# Substitutions in an antibody Fv modelled against a KEOPS complex subunit

The binder covers a surface where two loops, the neighbouring strands and one face of a helix come together on a KEOPS complex subunit from Candidatus Hadarchaeia. Arginines lie among hydrophobic residues in this patch, and a few acidic side chains sit in and near the helix.

Target sequence: MIQGDEMRMHAKITCTYADEQVCKAVVAALVPDNLRVPRGLRVSTIRDGKRAVTEVQLDGRVETLLATIDDVLACTLAAESML

Starting Fv: VH: EVQLVESGGGLVQPGGSLRLSCAASGFTVSDFYMNWVRQAPGKGLEWVGEIENFAGEVTTHYAESVKGRFTISRDDSKNSLYLQMNSLKTEDTAVYYCARDKPGLGYSGGGDYGTSPWGQGTTVTVSS VL: DIVMTQTPLSLSVTPGQPASISCKSSQSLYYLGVYNGLNWVLQKPGQSPQRLIYEASKRDSGVPDRFSGSGSGTDFTLKISRVEAEDVGVYYCMQDFTPPTFGQGTKLEIK

Predicted starting complex, target first:
């Protein structure tokens, strides 16, 4: 029998850029106050040098996690296309 | 049997402090999103705040109306939830409920294992 | 904050007849096409609130099948196919994004 805490899923996405300015711009586009998420879902993006690190934690279904990851990647591609 | 019992309510003057307790049985509080919700006399329900685990750390969130004045904490050894209320205002007069919540983000948390039980409430009256 | 607006605020129903309550949110509650963040809560007279419906349309355990929820996005409906005396109370919709907010409540009475 699985309880909510036992169903918690965590994903980490690291995108590495050759240019720190590109990384800054991508992270700025993904900042959590531009992403509205339900309770039980946490999405945070930080810059570590030339790396954009996004962490996702979710109490829920794999389907919701995958949709969230797809959305982060789509937003990342959109931000990159604007540079 | 899943049960939540609030206590600690009472009469207090504006500017005073009060600490509410919520004792849980039948489940482990640290496994769930735990909430405080209040209901002013003759009014509707208002969410007050939550406590939960994220990435191995305890986190809390508060309604703007109580932010900076109220603090939610948890004692896992007593399986209990607390609401410390400071700088109380007459607008804080309400029945306070603790509630177990699982938002249901893709987990079928509405069944027997994901129901959202509420306690019976404890009354706080802030009055001169 | 997401504003939840319920209509009607009061409802008087003959036993055995249907009832319908509408809830409208100021922002979409349909996250990425996979999650509806809308719940229905009933507070019977003199009792604590209890959740009836989660994810817009899923019944909690023990909730009679005469209760059904529908809708997505910003428009949601709770229906009771045949109202019974035990259904009296105040019905709230609640969204579970941050911060959670409730509708004003709909008081259901028996005529």
């Amino acid at each position: 029998m699985i309880q909510g805490d036992e169903m918690r899923m965590h994903a980490k996405i690291t995108c590495t850029y050759a240019d720190e300015q590109v990384c800054k711009a991508v992270v700025a586009a993904l900042v959590p106050d531009n992403l509205r998420v339900p309770r039980g879902l946490r999405v945070s993006t930080i810059r570590d040098g030339k790396r954009a690190v996004t962490e996702v934690q979710l109490d829920g279904r794999v389907e919701t996690l995958l949709a969230t990851i797809d959305d982060v990647l789509a937003c990342t591609l959109a931000a990159e296309s604007m540079l | 049997e899943v049960q939540l019992v609030e206590s600690g309510g009472g009469l207090v003057q504006p500017g005073g402090s009060l600490r509410l307790s919520c004792a849980a049985s039948g489940f482990t509080v640290s496994d769930f999103y735990m909430n405080w919700v209040r209901q002013a006399p003759g009014k509707g329900l208002e969410w007050v705040g939550e406590i939960e685990n994220f990435a191995g750390e305890v986190t809390t969130h508060y309604a703007e109306s109580v932010k900076g004045r109220f603090t939610i904490s948890r004692d896992d050894s007593k399986n209990s939830l607390y609401l410390q209320m400071n700088s109380l205002k007459t607008e804080d007069t309400a029945v306070y409920y603790c509630a177990r919540d699982k938002p249901g983000l893709g987990y079928s948390g509405g069944g027997d294992y994901g129901t959202s039980p509420w306690g019976q409430g404890t009354t706080v009256t802030v009055s001169s | 904050d997401i504003v939840m607006t319920q209509t009607p605020l009061s409802l008087s129903v003959t036993p055995g007849q249907p009832a319908s309550i509408s809830c409208k949110s100021s922002q979409s509650l349909y996250y990425l096409g996979v999650y509806n963040g809308l719940n229905w809560v009933l507070q019977k007279p003199g009792q604590s609130p209890q959740r009836l419906i989660y994810e817009a349309s899923k019944r909690d355990s023990g909730v009679p099948d005469r209760f059904s929820g529908s809708g997505s996005g910003t428009d949601f409906t709770l229906k009771i196919s045949r109202v019974e005396a035990e259904d009296v109370g105040v019905y709230y919709c609640m969204q579970d994004f941050t911060p959670p907010t409730f509708g004003q409540g709909t008081k259901l009475e028996i005529k």

All structures and binding outcomes here are computed predictions, untested by experiment. Numbering runs sequentially along each chain and follows no antibody scheme. Binder residues carry the prefix VH or VL, and residues without one belong to the target. Each variant is made from, and compared with, the best design so far, called the template.

In the starting model, VH Asn35, VH Glu50, VH Asp101 and VL Asp96 surround the loop residue Arg39. CDR-H2 meets the strand residues Arg42 and Gln57, CDR-L1 stretches from Pro38 to the helix bearing Thr64, Ala67 and Thr68, and CDR-L2 faces Arg61 in the other loop.

## 1. VL p.Glu55Asp

VL p.Glu55Asp is a predicted gain for binding. The glutamate in CDR-L2 forms a salt bridge with Arg61, and aspartate keeps it with a side chain one methylene shorter. The shorter acid may fit this spot more easily, but the contacts themselves do not explain the gain. This variant becomes the template.

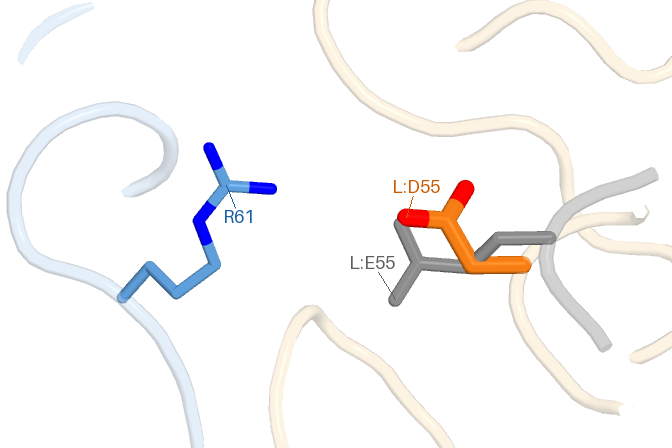
VL p.Glu55Asp beside Arg61, with the old side chain in gray, the new one in orange and the target residue in blue. The close-ups each come from a single predicted structure, whose polar contacts are dashed; a bond that most other predictions lack is treated as absent in the text.

## 2. VH p.Phe54Asp + VL p.Lys58Asp

With VH p.Phe54Asp + VL p.Lys58Asp, the binder is predicted to grip the target worse. In CDR-H2, VH Phe54 lies across Arg42, Val43, Ser44 and Gln57, whereas aspartate offers only a salt bridge to Arg42. In CDR-L2, VL Asp58 removes a positive charge near Arg61 but finds no lasting partner. The binder shifts, and VH Pro103 leaves Arg39. A charge pair may be poor compensation for broad aromatic packing, although neither substitution is tested alone. The template is unchanged.

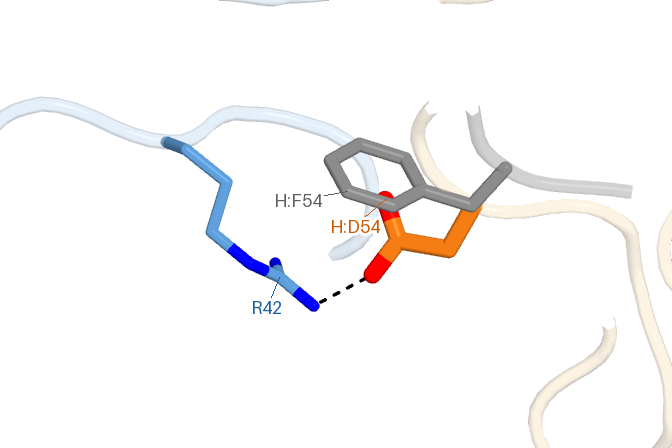
VH p.Phe54Asp beside Arg42, with the old binder superimposed on the new pose.

## 3. VH p.Tyr107Gly + VL p.Tyr30Asn + VL p.Phe97Tyr + VL p.Thr98Ser

Against the template, the VH p.Tyr107Gly + VL p.Tyr30Asn + VL p.Phe97Tyr + VL p.Thr98Ser variant wins on predicted affinity. VH Gly107 in CDR-H3 gives up a marginal contact with Asp59, and VL position 30 in CDR-L1 has no persistent contact before or after. In CDR-L3, VL Tyr97 covers Arg36, Val37 and Pro38 as phenylalanine does, while VL Ser98 still grazes Val37 and Arg39 but no longer Arg36 or Arg42. These small changes do not account for the gain or single out a cause. All four substitutions are carried forward.

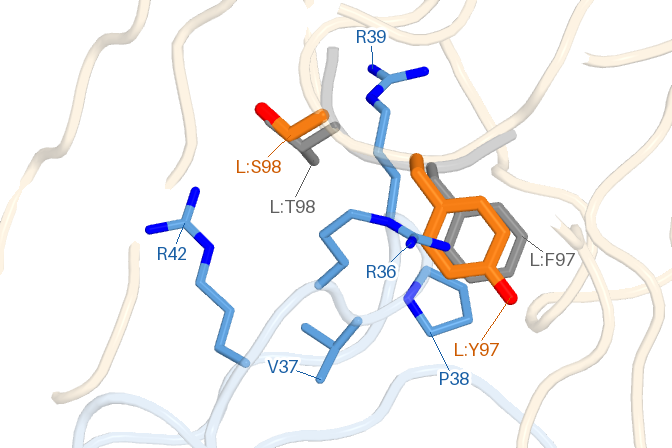
VL p.Phe97Tyr + VL p.Thr98Ser with Arg36, Val37, Pro38, Arg39 and Arg42.

## 4. VH p.Tyr33Trp + VH p.Phe54Thr + VH p.Asp101Asn + VL p.Asp96Trp

With VH p.Tyr33Trp + VH p.Phe54Thr + VH p.Asp101Asn + VL p.Asp96Trp in place, the binder is predicted to underperform the template by a wide margin. In the template, VH Tyr33 of CDR-H1 rests on Gly40, and VH Phe54 on Arg42, Ser44 and Gln57. VH Asp101 in CDR-H3 and VL Asp96 in CDR-L3 form salt bridges with Arg39, the latter adding a backbone hydrogen bond.

The variant cannot be placed reliably on the target, so its contacts are unknown. Removing negative charge around Arg39 while adding bulky rings plausibly disrupts the site, but the individual effects cannot be separated. The template is kept.

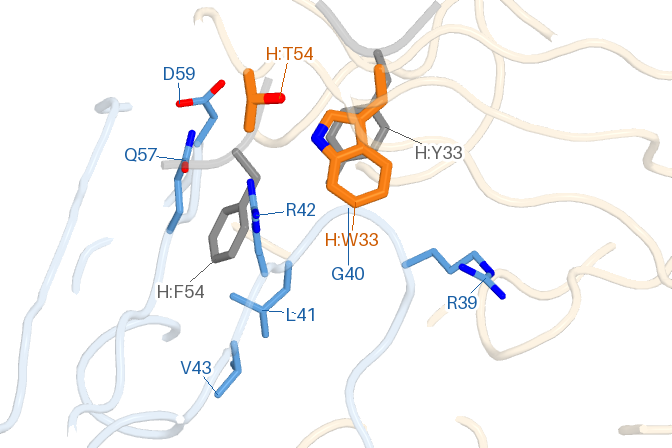
VH p.Phe54Thr + VH p.Tyr33Trp with Arg39 through Val43, Gln57 and Asp59.

## 5. VH p.Leu105Glu

VH p.Leu105Glu is a loss for modelled binding. This CDR-H3 leucine sits against Pro38, Gly40, Leu41 and Leu58, whereas glutamate pairs with Arg8 in a shifted pose. VH Lys102 gains a hydrogen bond to the Arg39 backbone, but VH Asn53 loses its backbone hydrogen bond to Gln57, and VH Pro103 comes away from Arg39 and Gly40. Because the substitution stands alone, it suggests that covering this nonpolar patch is worth more than the new salt bridge. The leucine stays.

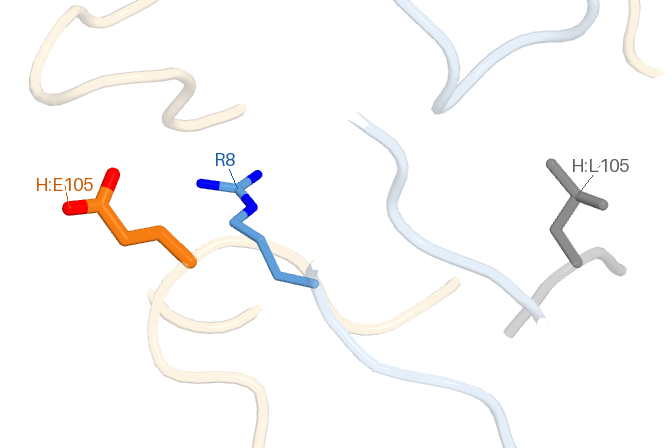
VH p.Leu105Glu beside Arg8, with the old binder superimposed on the new pose.

## 6. VL p.Lys58Tyr + VL p.Pro100Asp

With VL p.Lys58Tyr + VL p.Pro100Asp, the binder is expected to hold the target less well. VL Tyr58 lies against Arg61, replacing a like-charge approach. In CDR-L3, VL Asp100 exchanges the proline's packing against Arg39 for a salt bridge, and VL Ser98 gains a backbone hydrogen bond to Arg36. However, VL Asp96 loses its own salt bridge to Arg39. The added acid may simply compete with an existing one while sacrificing the rigidity of proline. Neither substitution is retained.

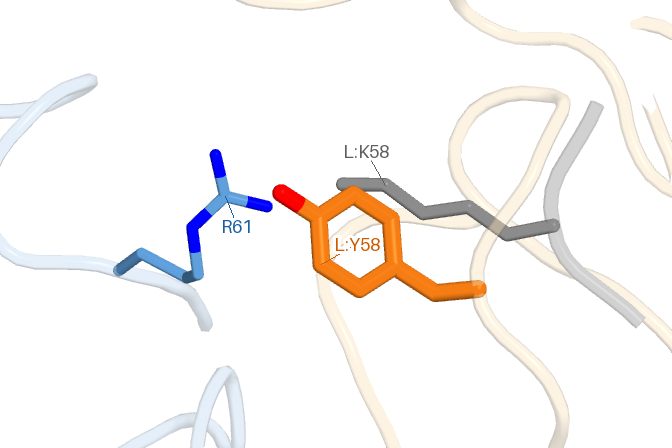
VL p.Lys58Tyr beside Arg61.

## 7. VL p.Val34Ala

Against the template, the VL p.Val34Ala variant roughly ties on computed affinity. This CDR-L1 valine contacts Thr64 and Ala67 on the helix, while alanine only brushes them and Arg61. Elsewhere, hydrogen bonds from VH Asn35 to Arg39 and from VH Asn53 to Gln57 disappear, as does the contact of VH Phe54 with Ser44. The contacts do not explain why these losses cost so little, but the position appears to tolerate a smaller side chain. The template keeps valine.

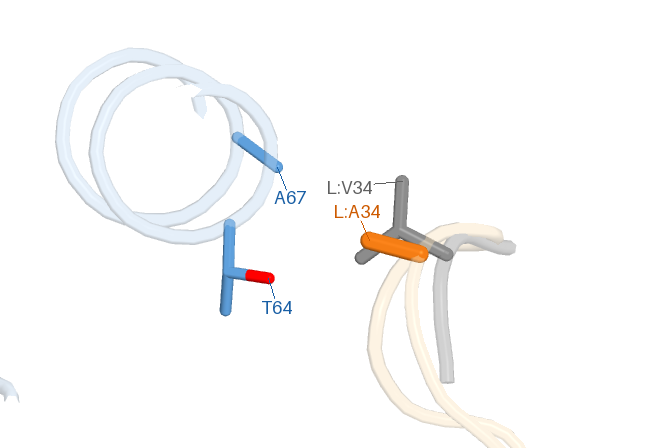
VL p.Val34Ala with Thr64 and Ala67.

## 8. VH p.Ala55Gly + VH p.Asp101Glu

With VH p.Ala55Gly + VH p.Asp101Glu in place, the binder outperforms the template in the prediction. VH Glu101 preserves the salt bridge to Arg39, and VH Gly55 in CDR-H2 skims Gln57 as alanine does. The adjacent VH Phe54 leaves Ser44 and gains Gly40 and Leu41, while VH Asn53 loses its backbone hydrogen bond to Gln57. Glycine may let the loop reseat the ring, and the longer acid may reach Arg39 more comfortably, so either could contribute. Both enter the template.

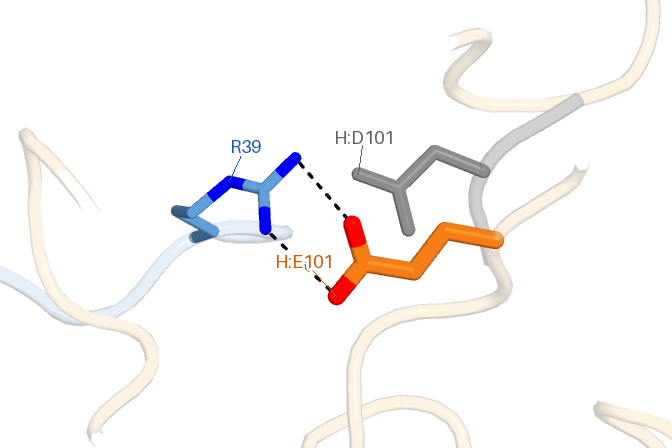
VH p.Asp101Glu beside Arg39.

## 9. VH p.Phe54Met + VH p.Gly109Leu

VH p.Phe54Met + VH p.Gly109Leu is a predicted loss for binding. VH Phe54 spans Gly40, Leu41, Arg42, Gln57 and Leu58, but methionine makes only faint contact with Arg42 and Gln57. In CDR-H3, VH Leu109 just reaches Arg39, where glycine has no stable contact. VH Leu105 gains a backbone hydrogen bond with Asp59 but leaves Leu41, and VH Pro103 leaves Arg39. A flexible chain seems a poor replacement for the flat ring, though the added CDR-H3 bulk may also matter. The template stands.

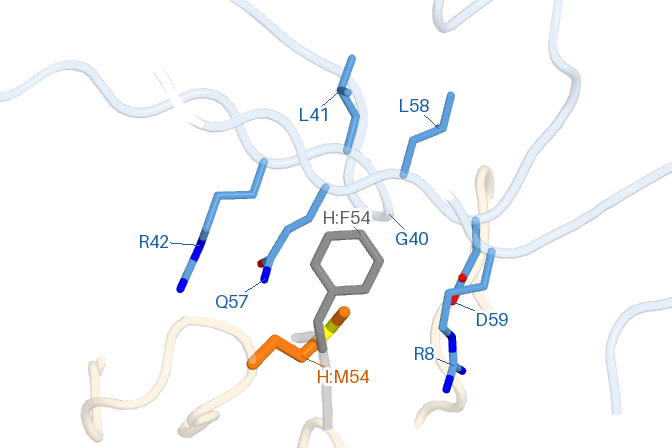
VH p.Phe54Met with Arg8, Gly40 through Arg42 and Gln57 through Asp59.

## 10. VH p.Asn53Arg + VL p.Tyr35Leu

With VH p.Asn53Arg + VL p.Tyr35Leu, the modelled grip on the target is weaker. VH Asn53 in CDR-H2 lightly touches Arg8, and its arginine replacement settles on no target residue. VL Tyr35 in CDR-L1 rests against Pro38, whereas leucine merely grazes Thr64. Aromatic rings stack well on proline, so that loss is a plausible cause, as is placing a positive charge near Arg8. Neither substitution is kept.

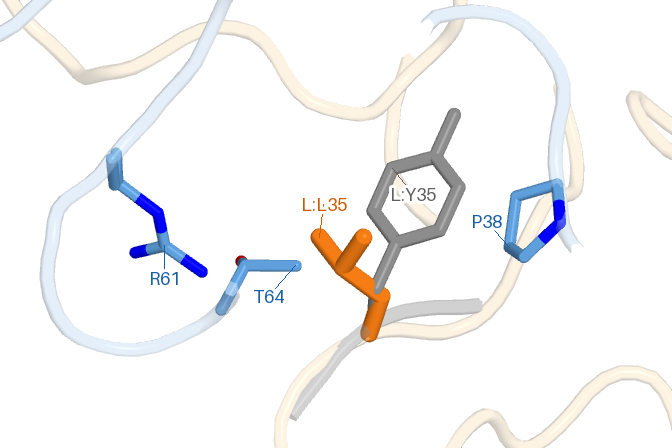
VL p.Tyr35Leu with Pro38, Arg61 and Thr64.

## 11. VH p.Gly55Ser + VH p.Ser108Leu

Against the template, the VH p.Gly55Ser + VH p.Ser108Leu variant loses on predicted affinity. VH Ser55 turns a glancing contact with Gln57 into a hydrogen bond, and VH position 108 in CDR-H3 has no lasting contact in either form. VH Phe54 and VH Leu105 both lose Leu41, and VH Pro103 moves from Arg39 to Asp59. The new hydrogen bond apparently fails to repay the disturbed packing, whichever substitution causes it. The template is unchanged.

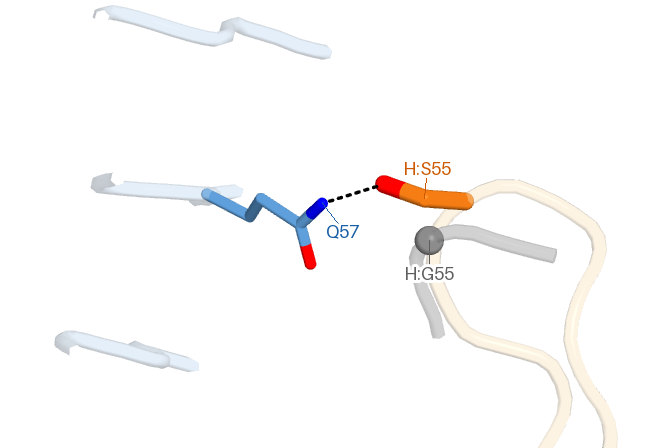
VH p.Gly55Ser beside Gln57.

## 12. VH p.Lys102Gly + VL p.Tyr97Phe

With VH p.Lys102Gly + VL p.Tyr97Phe in place, the binder is expected to underperform the template. Neither residue at VH position 102 in CDR-H3 engages the target consistently, yet the neighbouring VH Pro103 loses Arg39. VL Phe97 keeps Val37 and Pro38 but lacks the tyrosine's contact with Arg36. Glycine may loosen CDR-H3, or the tyrosine hydroxyl may help, and this pairing cannot distinguish the two. Both substitutions are dropped.

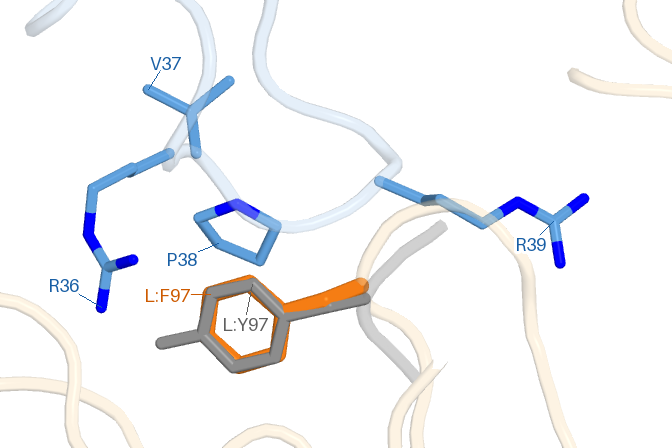
VL p.Tyr97Phe with Arg36, Val37, Pro38 and Arg39.

## 13. VL p.Asp55Glu

VL p.Asp55Glu is a loss for computed binding. In the current template, VL Asp55 is only marginally in contact with Arg61, and restoring the starting glutamate restores a salt bridge. The contacts therefore do not explain the result. It does agree with variant 1, so the shorter acid is preferred in two different backgrounds. Aspartate stays.

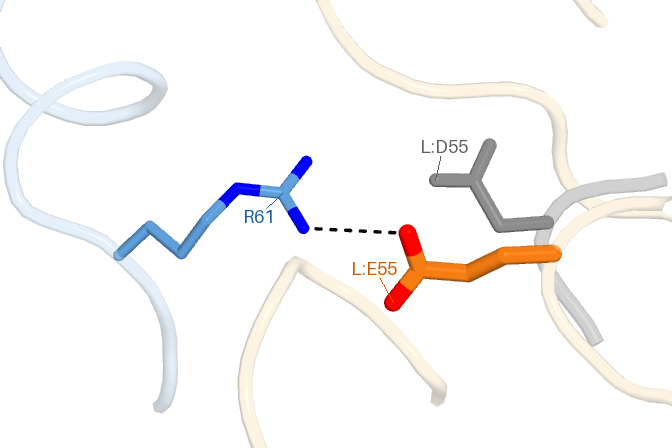
VL p.Asp55Glu beside Arg61.

## 14. VH p.Asp31Asn + VH p.Gly106His

With VH p.Asp31Asn + VH p.Gly106His, the binder is predicted to grip the target less firmly. VH position 31 in CDR-H1 brushes Arg8 with either side chain. In CDR-H3, VH Gly106 skims Asp59 and Gly60, and histidine only Asp59. The contacts change too little to explain the loss, though weaker attraction to Arg8 or reduced backbone freedom could contribute. The template is retained.

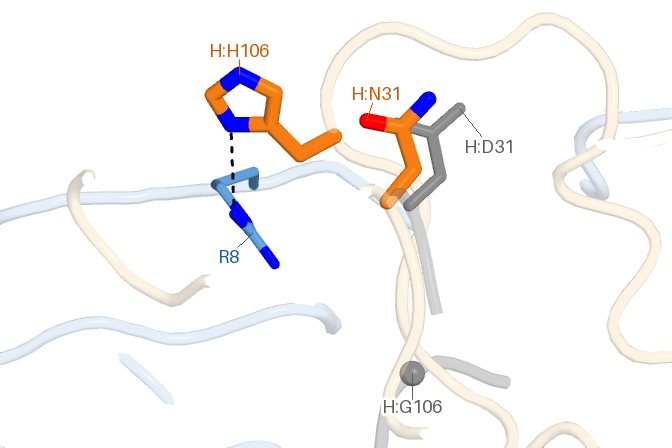
VH p.Gly106His + VH p.Asp31Asn with Arg8, the old binder superimposed on the new pose.

## 15. VH p.Asn35Met + VH p.Gly55Arg + VL p.Tyr31Phe + VL p.Asp96Arg

Against the template, the VH p.Asn35Met + VH p.Gly55Arg + VL p.Tyr31Phe + VL p.Asp96Arg variant loses heavily on predicted affinity. VH Met35 in CDR-H1 forfeits the asparagine's hydrogen bond to Arg39, and VL Arg96 retains only slight contact with Arg39 in place of a backbone hydrogen bond. In CDR-L1, VL Phe31 keeps Pro38, Leu41 and Thr64 but loses Val37 and the hydrogen bond to Thr68.

VH Arg55 lies along Gln57, which glycine hardly reaches, but the pose shifts and VH Phe54 leaves Leu41. Stripping polar partners from Arg39 while adding positive charge beside it is a likely contributor, though no substitution is isolated. None is carried forward.

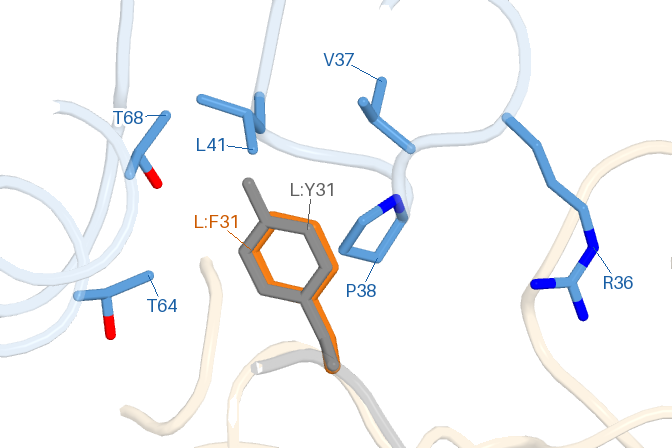
VL p.Tyr31Phe with Arg36, Val37, Pro38, Leu41, Thr64 and Thr68.

## The best design and what the target favors

Variant 8 is the best design overall and is predicted to bind far better than the starting Fv. It carries VH p.Ala55Gly + VH p.Asp101Glu + VH p.Tyr107Gly + VL p.Tyr30Asn + VL p.Glu55Asp + VL p.Phe97Tyr + VL p.Thr98Ser, and its interface is modelled with moderate confidence.

Final Fv: VH: EVQLVESGGGLVQPGGSLRLSCAASGFTVSDFYMNWVRQAPGKGLEWVGEIENFGGEVTTHYAESVKGRFTISRDDSKNSLYLQMNSLKTEDTAVYYCAREKPGLGGSGGGDYGTSPWGQGTTVTVSS VL: DIVMTQTPLSLSVTPGQPASISCKSSQSLNYLGVYNGLNWVLQKPGQSPQRLIYDASKRDSGVPDRFSGSGSGTDFTLKISRVEAEDVGVYYCMQDYSPPTFGQGTKLEIK

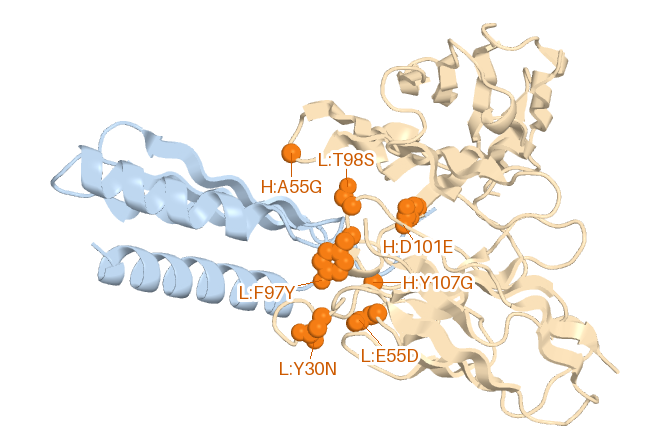
The final complex, with the target in pale blue, the binder in pale orange and the side chains that differ from the start as orange spheres.

The predictions favor an acidic, polar pocket for Arg39, formed by salt bridges from VH Glu50 and VH Glu101 and hydrogen bonds from VH Asn35 and the VL Asp96 backbone. VH Pro103 and VL Pro100 line this pocket, and every modelled variant that loses the VH Pro103 contact fares worse. Nearby, VH Glu52 pairs with Arg42, although neither it nor VH Glu50 is varied.

Around the pocket, the models favor nonpolar coverage: leucine at VH 105 and phenylalanine at VH 54 over Gly40, Leu41 and Leu58, and tyrosines at VL 31, VL 35 and VL 97 around Pro38, with VL Tyr31 also bonding to Thr68. Glycine at VH 55 and aspartate at VL 55 belong to the preferred combination, while VL 34 accepts valine or alanine. The preferences at VH 105 and VL 55 rest on single substitutions, and the others are inferred from combined changes.

The predictions argue against removing the polar partners of Arg39, adding positive charge near the target's arginines, and trading hydrophobic packing for a new salt bridge or hydrogen bond.